The target was an anti-sigma factor antagonist from Phycisphaerae, possibly a single domain of it, and the binder was a nanobody.

Target sequence: MNDRTPLKVTTSDHDGARVLHPQGEIGYQEAPEFRTFVRAAFDAKPRAVVVDLGGVAYMGTPGVATLVEGLQISKRVGIPLVVAAMNDRVRAIFEIARLHTVFKIAASVDEAVKP

Starting nanobody: QVQLVESGGGLVQAGGSLRLSCAASESIRSFIGVGWFRQAPGPEREFVATIKMIDGDTYYRNSVKGRFTISRDNAKNTVYLQMNNMKPEDTAVYYCAALDVDEDEGDRLKVYWGQGTQVTVSS

Co-folded model of the target and the binder:
Amino acid sequence: MNDRTPLKVTTSDHDGARVLHPQGEIGYQEAPEFRTFVRAAFDAKPRAVVVDLGGVAYMGTPGVATLVEGLQISKRVGIPLVVAAMNDRVRAIFEIARLHTVFKIAASVDEAVKP
Amino acid sequence: QVQLVESGGGLVQAGGSLRLSCAASESIRSFIGVGWFRQAPGPEREFVATIKMIDGDTYYRNSVKGRFTISRDNAKNTVYLQMNNMKPEDTAVYYCAALDVDEDEGDRLKVYWGQGTQVTVSS
Repeated sequence: MNDRTPLKVTTSDHDGARVLHPQGEIGYQEAPEFRTFVRAAFDAKPRAVVVDLGGVAYMGTPGVATLVEGLQISKRVGIPLVVAAMNDRVRAIFEIARLHTVFKIAASVDEAVKP
Repeated sequence: QVQLVESGGGLVQAGGSLRLSCAASESIRSFIGVGWFRQAPGPEREFVATIKMIDGDTYYRNSVKGRFTISRDNAKNTVYLQMNNMKPEDTAVYYCAALDVDEDEGDRLKVYWGQGTQVTVSS
């Protein structure tokens, strides 16, 4: 049987910032659902959108693509997007792919939600 | 599967040079990119330099820009880090890492790490 952890996304609000908490894996099967949450977060017109990657064990190329789409929305609507709390595996992916030069990154959600 | 072996570390005087090698067990052409990272005693591992395999484009941590050069030799399946004008602050264990798509999953991204090589810069 499939050993993959199903994606679970929760949201929270901190001083007008909307925080997404994906848990599990963001690959091909999970990306469409994750994209829906990202779009809904921006539609709420928060002060900022924060994606908490602390619960993300594995990242696939479709998951990265969804975050890049979120960055495009961020630029279009003028609402900052911050990626937070990456584990070592996900952080190395970002650094080798040079995504750290295009995303705003915080070491923790607490840092990311500061105005 | 993919194995990475670093070599070329050692002791060097401040202002000196070293060249690190990262030899891969498979073709480096297939990787998305390769990076050098370093770990000093204490804090977290930090990024040093990366090279994208598709076009050879390079990127450097600001503190090493102009002093370090990442390069590749596709025929030897090897990525290099040339470190010039070295400073005591460059003292660390240096690791190479390769980013690829996990063949078993087809969509997962995977980072392969070497075991590291010690670089020590003395005053």

The structures and binding effects described here are plausible, but all of them are computed predictions and none was measured.

The first candidate carried two edits to the starting nanobody, which served as the first working design: Asp57→Gln in the second CDR loop and Leu109→Tyr in the third. Asp57 had formed a salt bridge with the target's Arg98. Leu109 had shared a backbone-to-backbone hydrogen bond with Met59 and rested against Gly60, Thr61 and Ile93. The pair was expected to be a much weaker binder, so the working design stayed as it was. Gln57 kept only a hydrogen bond from its backbone to Arg98, while Tyr109 still covered Gly60, Thr61 and Ile93 and reached Val64, but without the backbone bond to Met59. Tyrosine is bulkier and more polar than leucine, which may have suited this spot poorly, though the two edits cannot be separated.

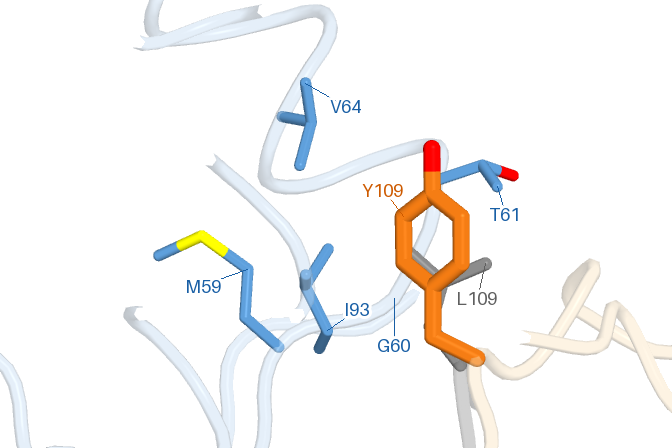
Leu109→Tyr in close-up, with the old side chain in gray, the new one in orange and the target's Met59, Gly60, Thr61, Val64 and Ile93 in blue. Dashes in these pictures mark polar contacts in a single prediction; some don't hold up in repeat predictions, and the text doesn't count them.

Next came Thr50→Trp, in the second CDR loop, with Ala98→Asp, at the start of the third. Thr50 had sat against the target's Ile96, and Ala98 had only grazed the same residue. Predicted binding was greatly reduced, and neither edit was kept. The model could not place this candidate reliably, so its new contacts are unknown. A large ring at one position and a negative charge at the other, both near a nonpolar isoleucine, may each have been unwelcome.

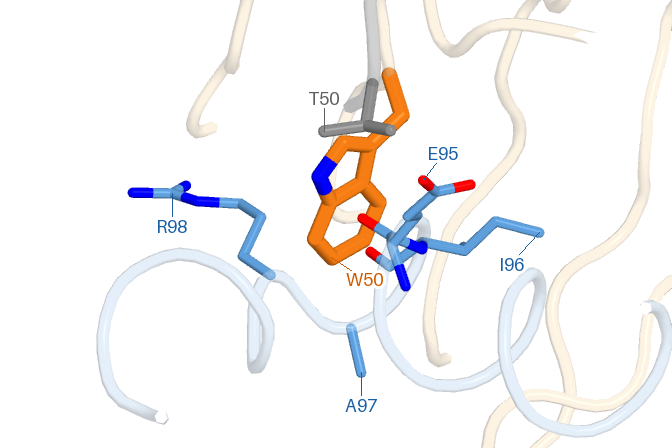
Thr50→Trp laid onto the earlier design's pose, with the target's Glu95, Ile96, Ala97 and Arg98.

A single edit followed: Ala97→Thr, at the base of the third CDR loop, where the alanine had made only slight contact with the target's Ile96. This candidate was predicted to impair binding, and the working design did not change. Thr97 did gain a firmer contact with Ile96, and the backbone of Asp57 picked up a hydrogen bond to Arg98. Farther along the loop, however, Asp107 lost its side chain's hydrogen bond to the backbone of the target's Tyr28, along with its packing there. The added bulk may have shifted the loop slightly, costing more than it gained.

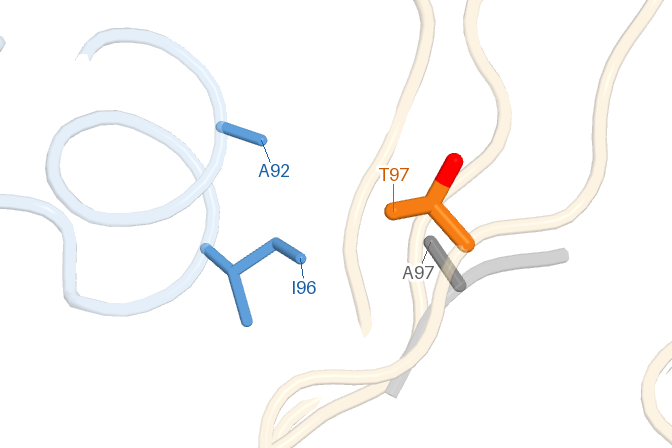
Ala97→Thr beside the target's Ala92 and Ile96.

The next candidate joined Gly35→Asn, in the first CDR, to Val111→Ile, near the end of the third. Gly35 had lain at the margin of the target's Ile96, while Val111 had nestled against Ala92, Ile93 and Ile96. It was expected to be a far weaker binder, and the working design was retained. No trustworthy placement emerged to show why. Both new side chains are larger than the ones they replaced, so crowding is a reasonable guess, but the blame cannot be divided between them.

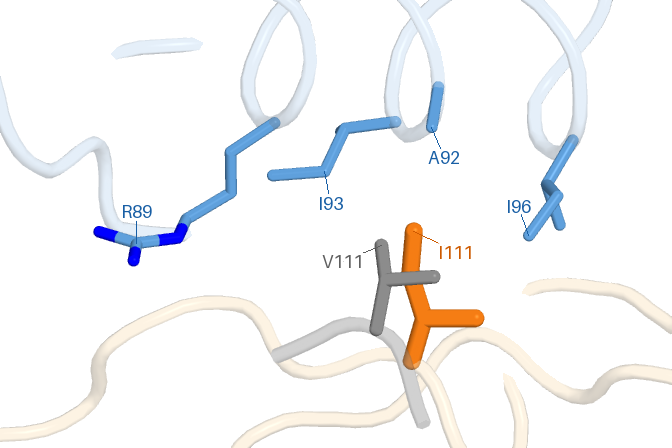
Val111→Ile with the target's Arg89, Ala92, Ile93 and Ile96.

Gly33→Asp was then tried alone. Gly33, also in the first CDR, had come just within reach of the target's Ile96. Predicted binding fell sharply, and the glycine remained. The model offered no dependable pose. Aspartate brings both bulk and a negative charge, and neither seems to suit a position facing a nonpolar side chain, with the target's Glu95 next to it in sequence.

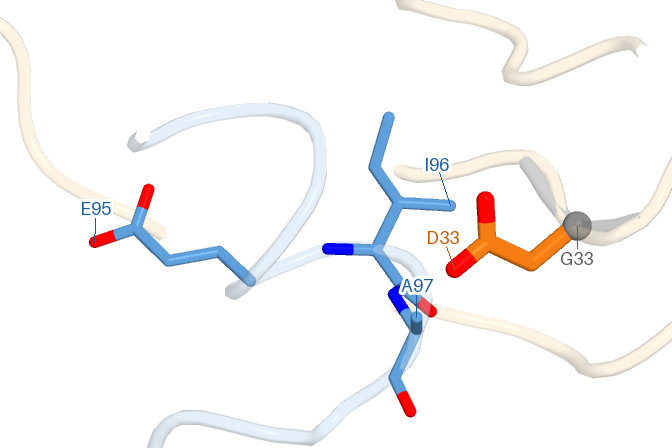
Gly33→Asp laid onto the earlier design's pose, with the target's Glu95, Ile96 and Ala97.

Two edits in the third CDR came next: Asp107→Gly and Leu109→Pro. Asp107 had lain against the target's Gly27, Tyr28 and Pro62, hydrogen-bonded through its side chain to the backbone of Tyr28 and shared a backbone-to-backbone bond with Thr61, although its charge sat near that of Glu25. Leu109 had the contacts described earlier. Together the edits were predicted to impair binding severely, and the working design was left alone. The complex could not be modelled with confidence. Proline lacks the backbone hydrogen that other residues can donate and stiffens the chain, so it may have disrupted this backbone-paired stretch, but the glycine's share is unknown.

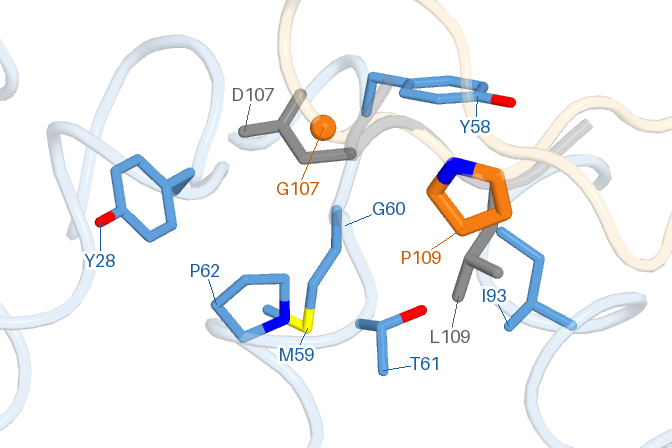
Asp107→Gly and Leu109→Pro with the target's Tyr28, Tyr58, Met59, Gly60, Thr61, Pro62 and Ile93.

Gly35→Ser was paired with Tyr59→Ile, the latter at the end of the second CDR loop. Gly35 had barely met the target's Ile96; Tyr59 had spread over Arg98, His100 and Thr101. The candidate was expected to be a much weaker binder and was set aside. Its pose was too uncertain to read. Isoleucine lacks tyrosine's aromatic ring and hydroxyl, which may matter beside such polar neighbors, but the serine could also have contributed.

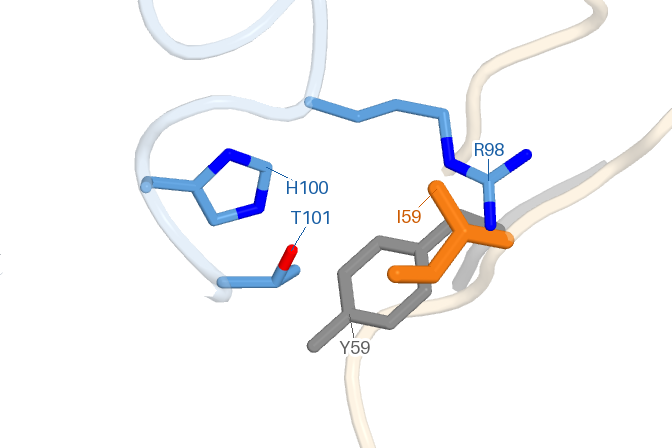
Tyr59→Ile with the target's Arg98, His100 and Thr101.

The following candidate combined Asp57→Ser with Glu105→Arg, in the third CDR. Each old residue had formed a salt bridge, Asp57 with the target's Arg98 and Glu105 with its Arg4. Even so, predicted binding was improved, and this candidate became the working design. Ser57 now only brushed Arg98, Arg105 only brushed Arg4, and Leu109 lost its contact with Thr61. These contacts do not explain the gain, nor does the pair reveal which edit supplied it.

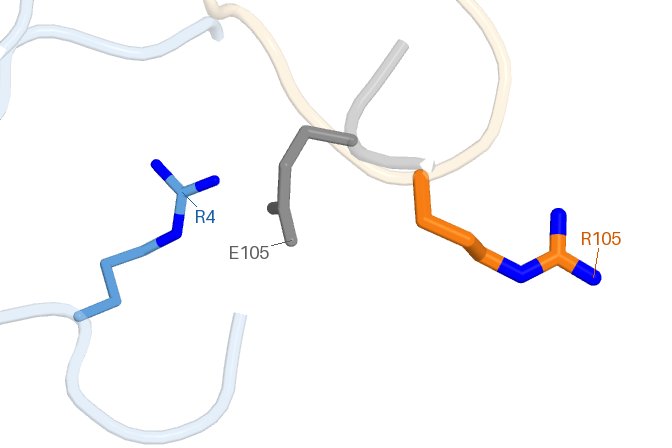
Glu105→Arg with the target's Arg4.

Thr50→Gln was tested next on this new background. Thr50 now formed a side-chain hydrogen bond to the backbone of the target's Ile96 and rested against both Ile96 and Arg98. The edit was predicted to impair binding, and threonine stayed. Gln50 kept the bond to Ile96's backbone and added one to Arg98, but it lost the packing against Ile96, and the binder's Phe37 lost its contact with Ala92. Glutamine's longer, more polar side chain perhaps gave up nonpolar contact that an extra hydrogen bond did not repay.

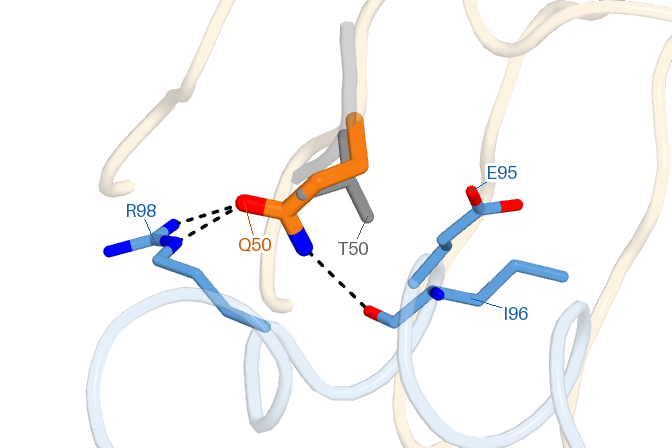
Thr50→Gln with the target's Glu95, Ile96 and Arg98.

Gly33→Ala and Ala97→Arg arrived together. Both old residues had touched the target's Ile96 only lightly. This candidate was expected to bind far more weakly, and neither edit was carried forward. The prediction gave no firm pose. Arginine is long and charged, a doubtful fit beside isoleucine, though the smaller change at position 33 may also have played a part.

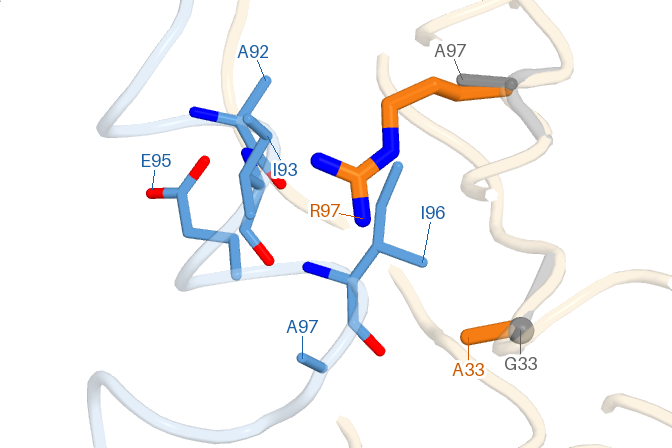
Gly33→Ala and Ala97→Arg laid onto the earlier design's pose, with the target's Ala92, Ile93, Glu95, Ile96 and Ala97.

Lys52→Arg, in the second CDR loop, was joined with Asp107→Gly. Lys52 had lain along the target's Arg98. Asp107 had contacted Gly27, Tyr28 and Pro62, with its negative charge close to that of Glu30. Predicted binding was improved, and both edits entered the working design. Arg52 still placed a positive charge near Arg98. Gly107 formed a backbone-to-backbone hydrogen bond with Thr61, its neighbor Gly106 formed another with Tyr28, and Leu109 packed on Met59 and Thr61. Removing a negative charge from near Glu30 may have helped, but the effect of Arg52 was not isolated.

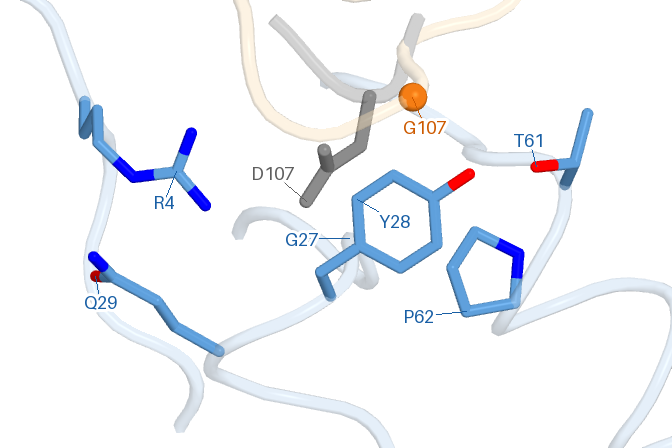
Asp107→Gly with the target's Arg4, Gly27, Tyr28, Gln29, Thr61 and Pro62.

Lys110→Ile changed a residue in the third CDR that had no steady contact with the target. The edit was predicted to improve binding, and isoleucine was kept. Ile110 had no steady contact with the target either, so the interface offers no explanation for the gain.

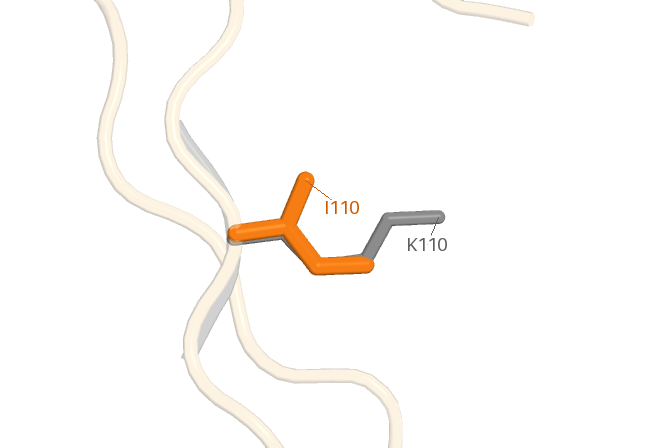
Lys110→Ile, with no target residue close enough to be drawn.

Gly106→Leu altered the glycine whose backbone was paired with that of the target's Tyr28. The result was expected to be a weaker binder, and glycine was retained. Leu106 packed against Gln29, but the backbone bond to Tyr28 was gone. Nonpolar contact with a polar glutamine may have been poor compensation.

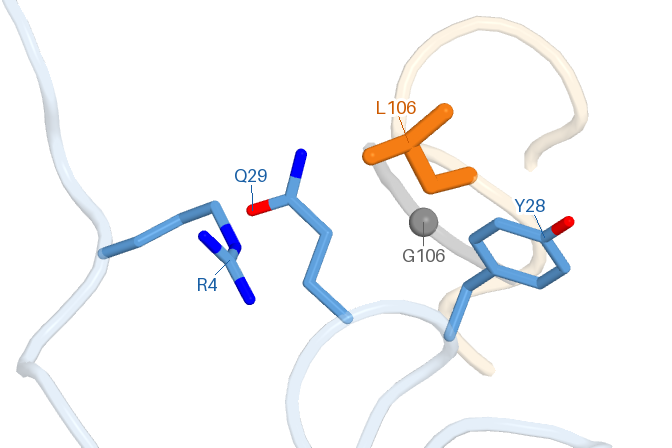
Gly106→Leu with the target's Arg4, Tyr28 and Gln29.

Arg108→Glu reversed a charge in the third CDR. Arg108 had formed a salt bridge with the target's Glu25 and packed on Tyr58. Predicted binding dropped steeply, and arginine stayed. Glu108 held on to Tyr58 and hydrogen-bonded to it, but the salt bridge was lost, as were the backbone bond between Gly106 and Tyr28 and the one from Thr50's side chain to Ile96. A negative side chain cannot pair with Glu25, which probably accounts for part of the drop.

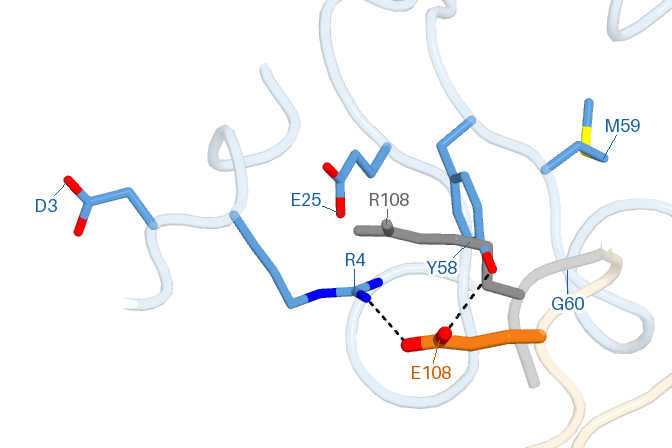
Arg108→Glu with the target's Asp3, Arg4, Glu25, Tyr58, Met59 and Gly60.

Gly35→Arg put a long, charged side chain where glycine had only skimmed the target's Ile96. This candidate was expected to be a much weaker binder, and the edit was dropped. No reliable pose was obtained, but size and charge both seem ill-suited to that close, nonpolar position.

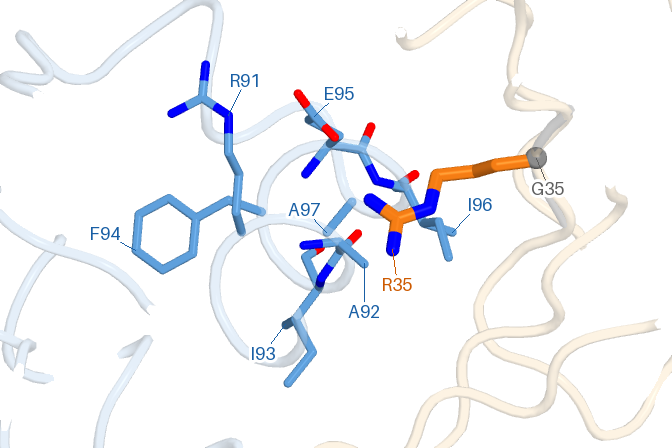
Gly35→Arg laid onto the earlier design's pose, with the target's Arg91, Ala92, Ile93, Phe94, Glu95, Ile96 and Ala97.

Arg105→Gln was combined with Val111→Arg. By this point Arg105 formed a salt bridge with the target's Asp3 and a backbone hydrogen bond to Arg4, while Val111 packed on Ile93 and Ile96. The pair was predicted to impair binding severely, and the working design held. The model settled on no clear arrangement. Glutamine cannot form a salt bridge, and arginine brings charge to a nonpolar pocket; either change could have hurt.

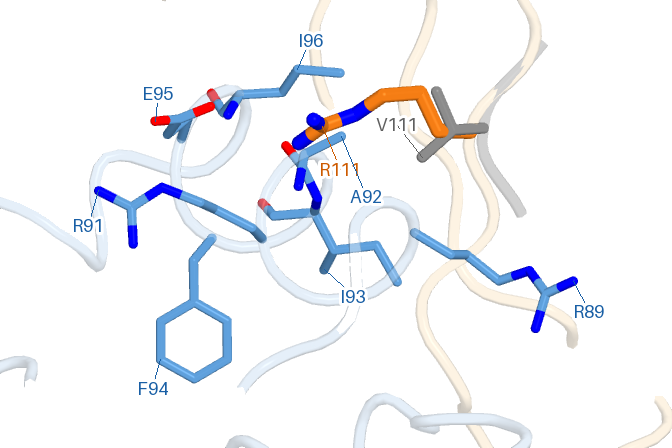
Val111→Arg laid onto the earlier design's pose, with the target's Arg89, Arg91, Ala92, Ile93, Phe94, Glu95 and Ile96.

Arg108→Lys returned to the residue that bridged to Glu25 and packed on Tyr58, this time preserving its positive charge. Predicted binding was again much reduced, and arginine remained. Lys108 still lay against Tyr58 but formed no salt bridge with Glu25, and Val111 lost its contact with Ile96. Positive charge alone was apparently not enough here; the shorter lysine may not have replaced what arginine's larger charged group provided.

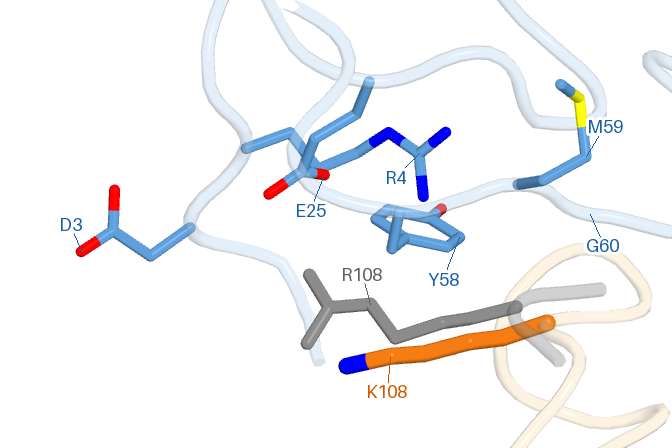
Arg108→Lys with the target's Asp3, Arg4, Glu25, Tyr58, Met59 and Gly60.

Val34→Tyr, in the first CDR, was paired with Thr50→Leu. Val34 had made marginal contact with the target's Ile96, while Thr50 had hydrogen-bonded to that residue's backbone and packed on Ile96 and Arg98. The candidate was expected to be a far weaker binder, and the working design was unchanged. Its pose could not be trusted. Leucine cannot make threonine's side-chain hydrogen bond, and tyrosine adds considerable bulk, but the two effects remain entangled.

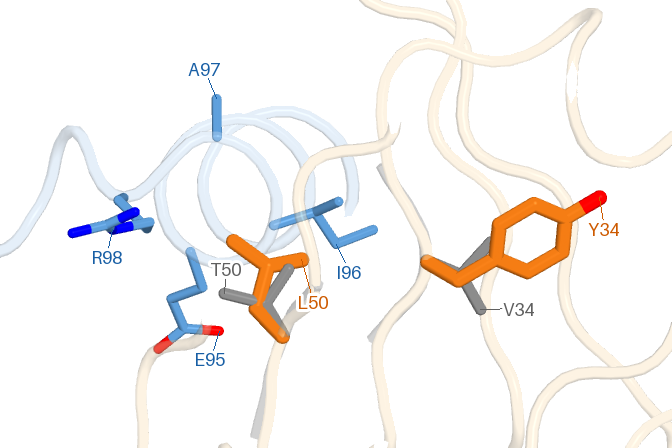
Val34→Tyr and Thr50→Leu laid onto the earlier design's pose, with the target's Glu95, Ile96, Ala97 and Arg98.

Finally, Arg52→Met was combined with Gly106→Asp. Arg52 had sat near the like-charged Arg98 of the target, and Gly106 had held its backbone bond to Tyr28. Predicted binding was reduced, and neither edit was adopted. Met52 packed on Ala97 and Arg98, and Asp106 lay against Arg4, yet the backbone bond to Tyr28 had disappeared, as it had with leucine at position 106. That loss may have outweighed the new contacts, though the role of Met52 is unresolved.

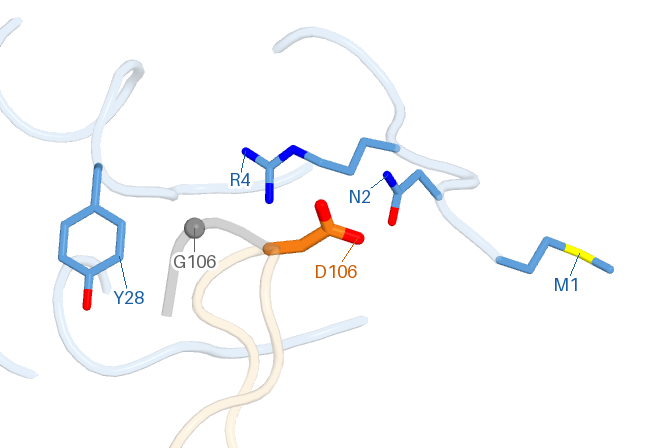
Gly106→Asp with the target's Met1, Asn2, Arg4 and Tyr28.

The best design overall was therefore the working design carrying Lys52→Arg, Asp57→Ser, Glu105→Arg, Asp107→Gly and Lys110→Ile. It was predicted to be a much stronger binder than the starting nanobody.

Final nanobody: QVQLVESGGGLVQAGGSLRLSCAASESIRSFIGVGWFRQAPGPEREFVATIRMIDGSTYYRNSVKGRFTISRDNAKNTVYLQMNNMKPEDTAVYYCAALDVDEDRGGRLIVYWGQGTQVTVSS

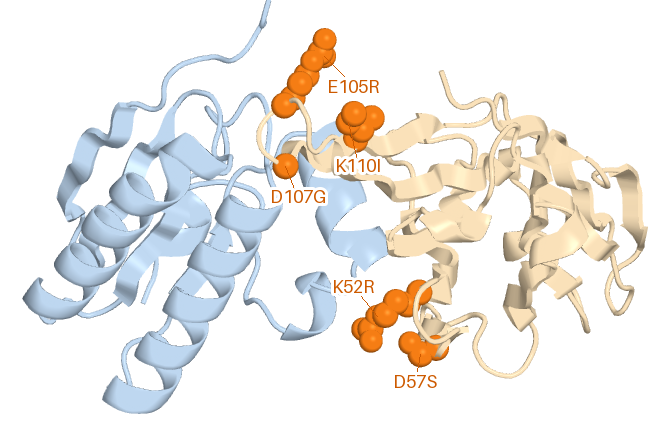
The whole final complex, with the target in pale blue, the binder in pale orange and the side chains that differ from the start as orange spheres.

The predictions favor a binder that meets this target with a nonpolar center and well-placed polar contacts around it. At the center, Phe37, Leu99, Leu109 and Val111 cover the target's Ala92, Ile93 and Ile96 between them. Leu109 and Val111 are best left as they are, although every replacement there was tested alongside another edit. Position 50 favors threonine, small enough to pack on Ile96 and able to hydrogen-bond to its backbone; glutamine alone was predicted to be worse. Near the same isoleucine, positions 33 and 35 favor glycine and position 97 favors alanine. Aspartate at 33, arginine at 35 and threonine at 97 were each unfavorable on their own, so added bulk or charge there is best avoided.

At the edge, Arg108 has the clearest case: neither glutamate nor lysine replaced its salt bridge with Glu25. Glycine is favored at 106, where both leucine and aspartate coincided with loss of the backbone bond to Tyr28, though aspartate was tested in a pair. Gly107 and Arg105 belong to the best design, with a backbone bond to Thr61 and a salt bridge to Asp3 respectively, but their separate contributions are unproven. Tyr59 appears worth keeping over Arg98, His100 and Thr101, again on paired evidence. The salt bridge from Asp57 to Arg98 proved dispensable when serine arrived together with Arg105. Isoleucine at 110 is favored for reasons the contacts do not reveal, a reminder that a useful edit need not touch the target.